User: The target is an acyl carrier protein from Cyanobacteriota: MWRELNNAVLNLRTYADLSPDLGVRRRIHQGWRSRPERSLDDWYRSFWQPMSVSQDLSAFVYQQMEVYSGLPFAKVIPADRLTEDLQLPVVCWFDWECDLCEDFHDRFGIEIRDRLDISMLRTVRDLVIFLNQQL
The starting nanobody, numbered sequentially along its chain, is: QVQLVESGGGSVQAGGSLRLSCAASGVTGIILQMGWFRQAPGKQREFVAAINGRFGSTYYADSVKGRFTITRDNAKNTMYLQMDSLKPEDTAVYYCNARIAESPFSRGKYWGQGTQVTVSS

Expert: The structures and binding outcomes here are all computed predictions, not measurements.

User: Is K109->R in the binder favourable or unfavourable for binding?

Expert: Favourable, by prediction, so it enters the running best. In CDR3, lysine forms salt bridges with target D103 and D106 and rests against E102. Arginine keeps both bridges, and its broader charged group may suit this acidic helix better. Binder positions 99 and 109 lose their contacts with target E102, while binder A50, N52 and S57 gain contacts with target Q63.

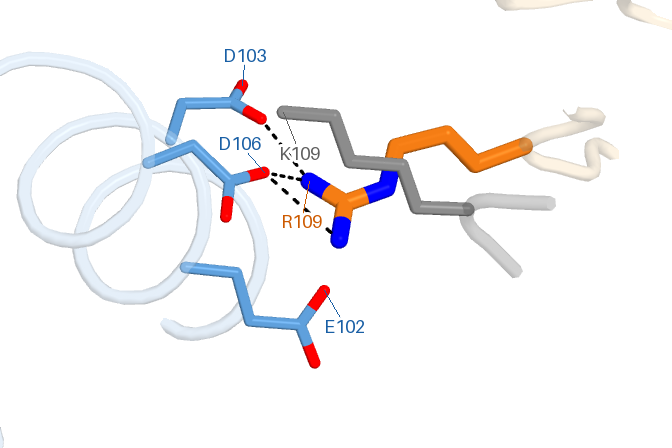
K109->R beside target E102, D103 and D106, with the old side chain gray, the new one orange and target residues blue. Each close-up shows one of several predicted models, with close polar atoms joined by dashes; the description keeps to bonds found in a majority of the models.

User: Does the S57->M/F105->G design bind less or more avidly than the running best?

Expert: Far less avidly, the prediction says. Serine in CDR2 hydrogen-bonds to target Q63, and phenylalanine in CDR3 lies against target Y15 and S19. Methionine lacks the hydroxyl and glycine has no side chain, so either could hurt, but the design cannot be placed reliably on the target.

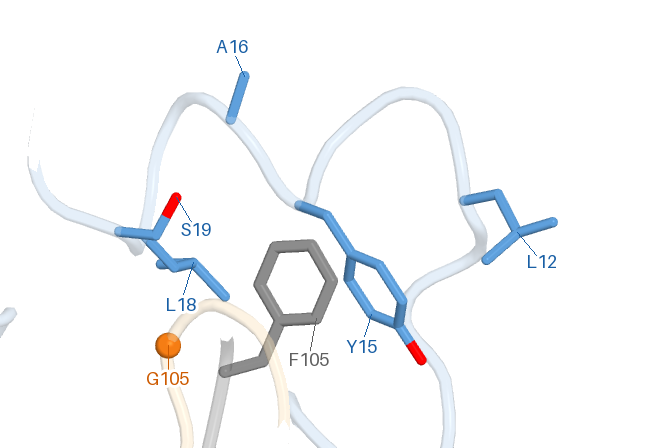
F105->G near target Y15, L18 and S19.

User: How should Y59->F/F105->Y be ranked against the running best?

Expert: Far below it in predicted binding. Without its hydroxyl, CDR2 residue 59 loses a hydrogen bond to target D56 and shifts from target L40, D56 and A59 to Y62 and Q63. Tyrosine at 105 keeps target Y15 and S19 and adds L18. Losses elsewhere include binder A50's backbone bond to target Q63. The missing hydroxyl may matter, though neither change is tested alone.

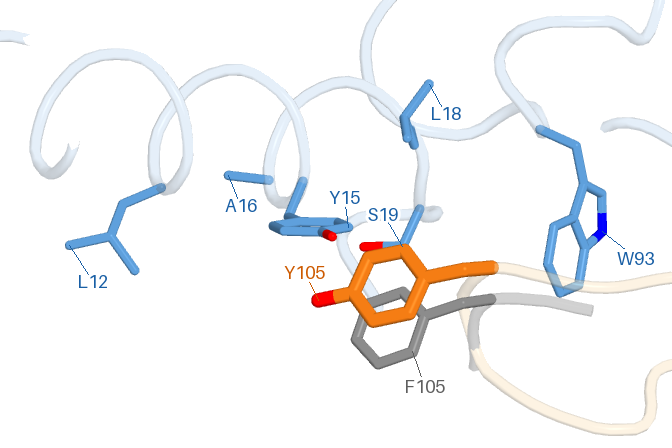
F105->Y among target Y15, L18, S19 and W93.

User: Were the binder to carry S57->R/R109->Y, how would it fare?

Expert: It is expected to fare far worse than the running best. A bulky arginine replaces the serine bonded to target Q63, and neutral tyrosine cannot reproduce the salt bridges to target D103 and D106. Both are plausible costs, but no dependable bound structure emerges to show the new contacts.

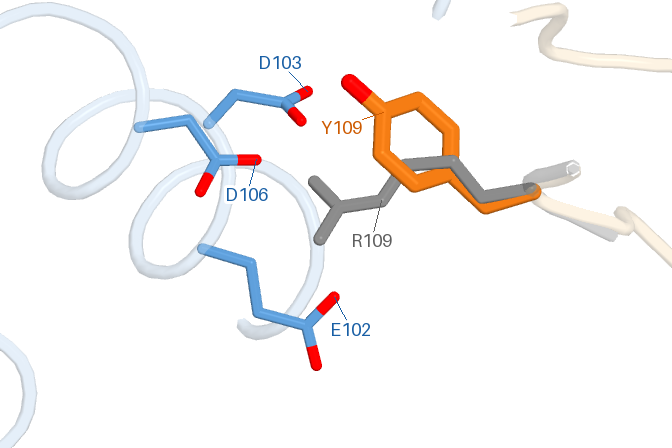
R109->Y laid onto the earlier design's pose, beside target E102, D103 and D106.

User: Would Q33->T be a step backward?

Expert: Yes, predicted binding worsens sharply. This CDR1 glutamine hydrogen-bonds to target Q64 and leans on V67. Threonine is also polar, but shorter and branched, so it may fail to span the gap. Where the changed binder would sit is uncertain.

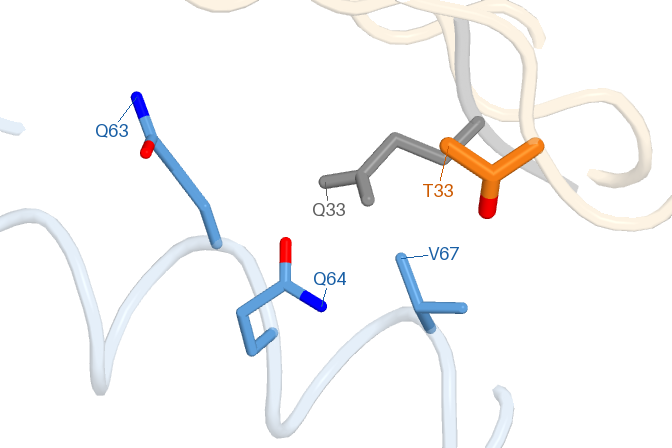
Q33->T near target Q63, Q64 and V67.

User: Where does Y59->P/R107->L stand relative to the running best?

Expert: Far behind, as modelled. Binder Y59 hydrogen-bonds to target D56, while binder R107 in CDR3 lies on target W93, bonds to the F94 backbone and pairs with D99. Neither replacement side chain can make those polar links. The binder adopts a different pose, with proline grazing target N11 and leucine against target S19.

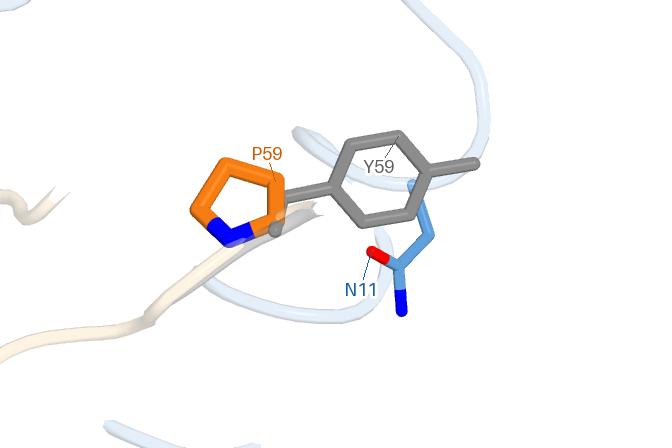
Y59->P near target N11, with the old binder laid onto the new pose.

User: Is F55->I favourable or unfavourable?

Expert: Strongly unfavourable in the prediction. The CDR2 phenylalanine covers target E66 and the loop residues G70, L71 and P72. With isoleucine, the binder finds no convincing position, which suggests that this surface needs a broad, flat side chain as well as a hydrophobic one.

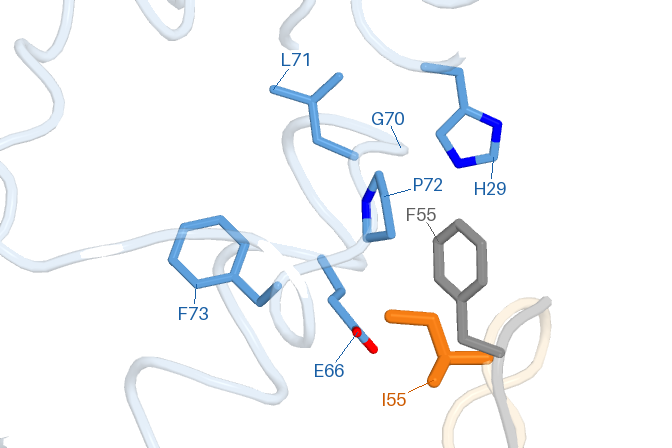
F55->I laid onto the earlier design's pose, near target E66, G70, L71 and P72.

User: Does T58->V/Y59->T bind less or more avidly than the running best?

Expert: More avidly, by prediction, and both changes carry forward. CDR2 residue 58 only brushes target L40 and Q63, before and after. Threonine at 59 keeps tyrosine's contacts with target L40 and A59 but hydrogen-bonds to Q63 instead of D56. Binder L32 also gains contact with target W93. A small polar residue may fit better at 59, although the paired changes leave the credit unassigned.

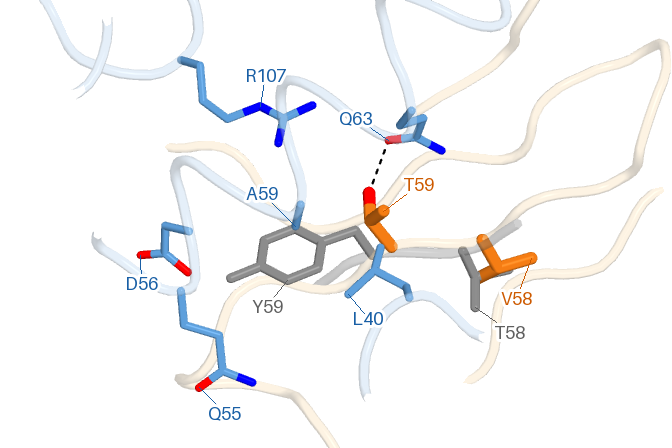
T58->V/Y59->T near target L40, D56, A59 and Q63.

User: How does A101->N rank against the running best?

Expert: Below it in computed binding. Both alanine and asparagine at this CDR3 position touch target W93. However, binder L32 loses W93, binder F55 loses target H29, and binder R107 trades its bond to the target F94 backbone for a salt bridge with D95. The larger side chain may unsettle the packing around the tryptophan.

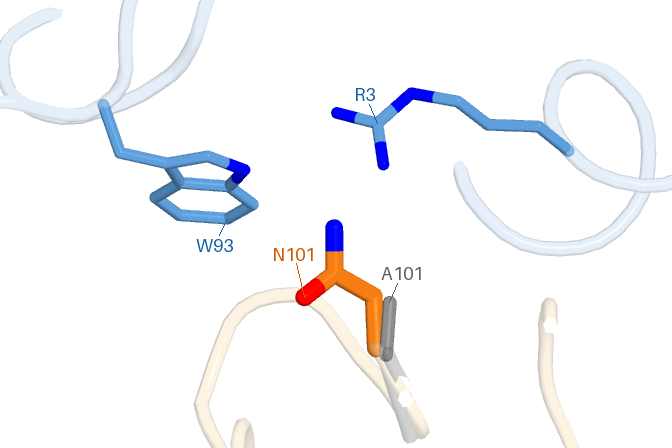
A101->N beside target R3 and W93.

User: How would the binder fare with F55->H/V58->M?

Expert: Far worse than the running best, according to the prediction. Histidine touches and hydrogen-bonds to target E66, but gives up phenylalanine's contacts with target H29, G70, L71 and P72. Methionine makes no lasting contact where valine makes only faint ones, and binder A50 and N52 lose hydrogen bonds to target Q63. The smaller, more polar ring probably covers the loop poorly, though methionine may contribute.

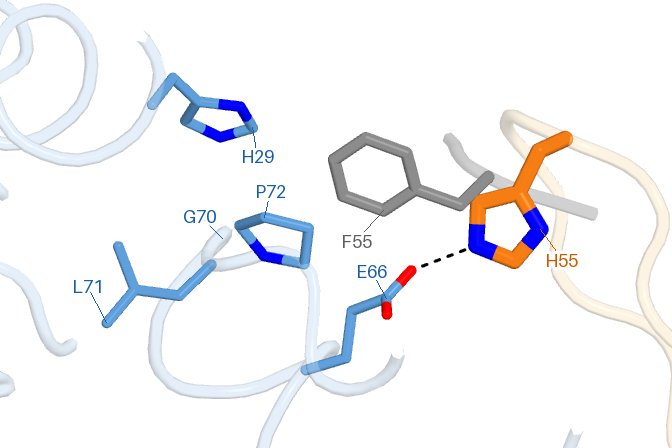
F55->H among target H29, E66, G70, L71 and P72.

User: Would T59->M set the binder back?

Expert: Yes, modelled binding worsens. Methionine reaches target D56, A59, F60 and R107, but abandons threonine's contact with target L40 and its hydrogen bond to Q63. Binder L32 also loses target W93, and binder R107 loses its bond to the target F94 backbone. New packing seems a poor substitute for a short polar link here.

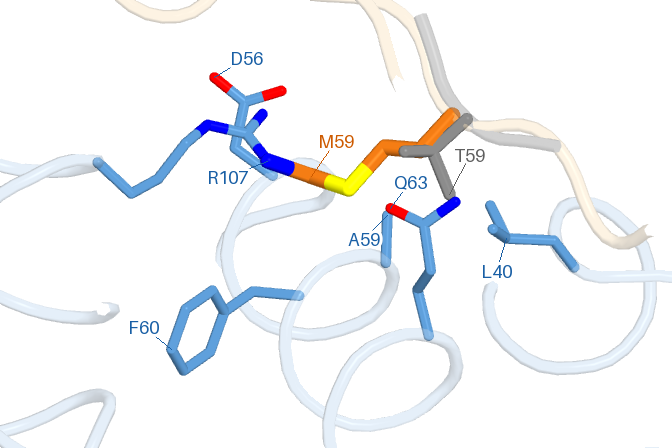
T59->M near target L40, D56, A59, F60, Q63 and R107.

User: Where does L32->N/R99->Q stand against the running best?

Expert: Far behind in predicted binding. Leucine in CDR1 sits against target V67 and W93, whereas asparagine only skims V67. Arginine in CDR3 forms salt bridges with target D99 and D103, whereas glutamine offers just a hydrogen bond to D103. Hydrophobic packing and charge pairing go together, so their costs cannot be separated.

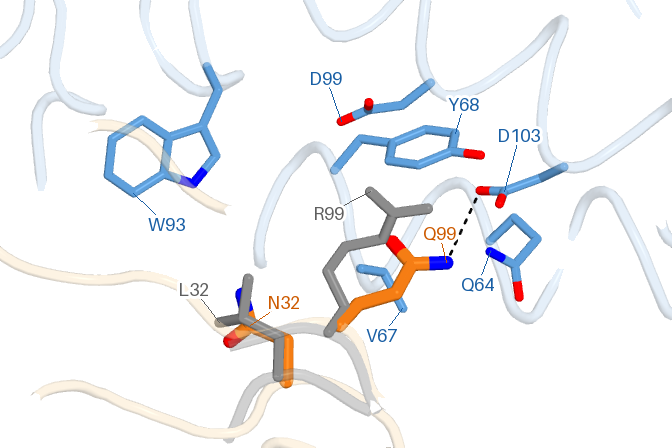
L32->N/R99->Q near target V67, W93, D99 and D103.

User: Is T59->D/F105->I favourable or unfavourable?

Expert: Favourable, as computed, and both changes join the running best. Aspartate stays against target L40, A59 and Q63, exchanging threonine's hydrogen bond to Q63 for a salt bridge with target R107. Binder S57 gains a hydrogen bond to that glutamine. Isoleucine touches target Y15, L18 and S19, where phenylalanine in the preceding best reaches only Y15. The charge pair, the wider packing or both could explain the gain.

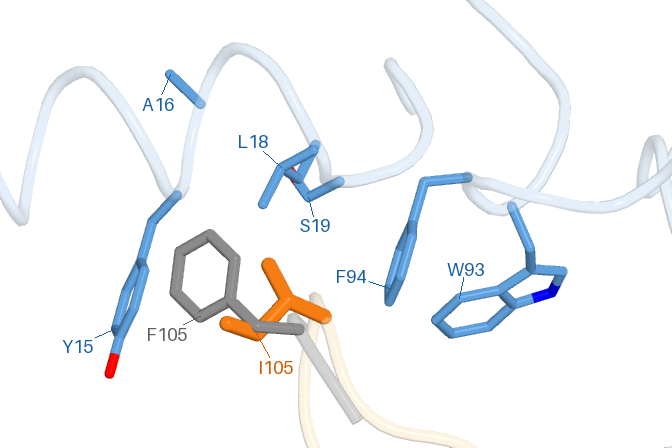
F105->I beside target Y15, L18 and S19.

User: Does L32->F/I105->K bind less or more avidly than the running best?

Expert: It is predicted to bind less avidly. Phenylalanine retains leucine's contact with target W93 but loses V67. Lysine gives up isoleucine's hold on target Y15, L18 and S19 and finds no stable partner. A charged side chain probably suits that largely nonpolar patch poorly, though the change at 32 may share the blame.

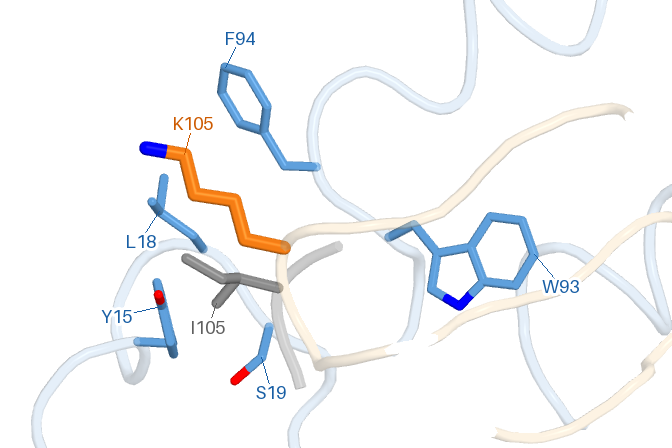
I105->K near target Y15, L18 and S19.

User: How should Q33->M/A101->M be ranked?

Expert: Below the running best, by prediction. Methionine at 33 lies along target Q63, Q64 and V67 but loses glutamine's hydrogen bond to Q64. Methionine at 101 touches target W93, as alanine does. Binder R99 gains W93, while binder N52 loses its packing and hydrogen bond with target Q63. The lost polar links may outweigh the added packing, but neither change is isolated.

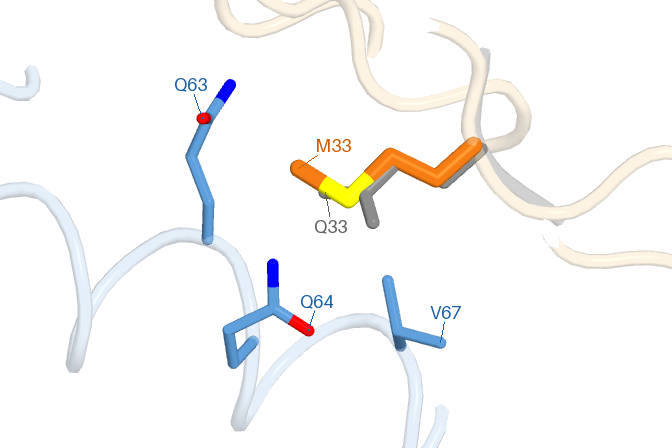
Q33->M beside target Q63, Q64 and V67.

User: Were the binder to carry A50->Y/D59->S, how would it fare?

Expert: Its predicted binding is about on par with the running best, which stays unchanged. Alanine in CDR2 bonds through its backbone to target Q63, while tyrosine only grazes target Q63, Q64 and R107. Serine replaces aspartate's salt bridge with hydrogen bonds to target Q63 and R107. Binder R54 also no longer sits close to the like-charged target R25, so gains and losses may cancel.

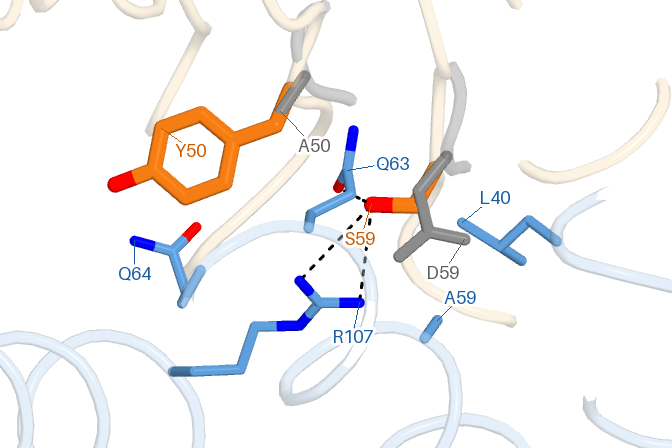
A50->Y/D59->S near target Q63, Q64 and R107.

User: Which design is best overall?

Expert: The one carrying T58->V/Y59->D/F105->I/K109->R. It is predicted to bind far better than the start, with a confidently modelled interface.
Its sequence is: QVQLVESGGGSVQAGGSLRLSCAASGVTGIILQMGWFRQAPGKQREFVAAINGRFGSVDYADSVKGRFTITRDNAKNTMYLQMDSLKPEDTAVYYCNARIAESPISRGRYWGQGTQVTVSS

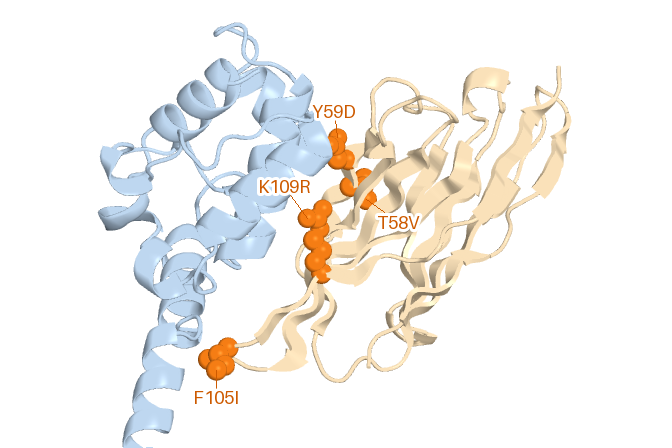
The whole final complex, with the target pale blue, the binder pale orange and side chains that differ from the start as orange spheres.

User: What does this target want from a binder?

Expert: The predictions favour positive charge facing the target's acidic helix at D99, E102, D103 and D106, supplied by binder R45, R99, R107 and R109. At 109, arginine does better than lysine.

They also favour polar partners for target Q63 and Q64, including binder Q33, N52 and S57. Binder position 59 appears to suit a short polar side chain, with aspartate able to pair with target R107.

Nonpolar contacts complete the predicted interface. Binder F55 lays its ring over target G70, L71 and P72, binder L32 and the small A101 meet target W93, and binder I105 covers target Y15 and L18.

The clearest things to avoid, each tested alone, are threonine at binder position 33, isoleucine at 55, methionine at 59 and asparagine at 101. Paired changes argue more tentatively against removing the CDR3 arginines, enlarging 57, replacing leucine at 32, or placing glycine or lysine at 105.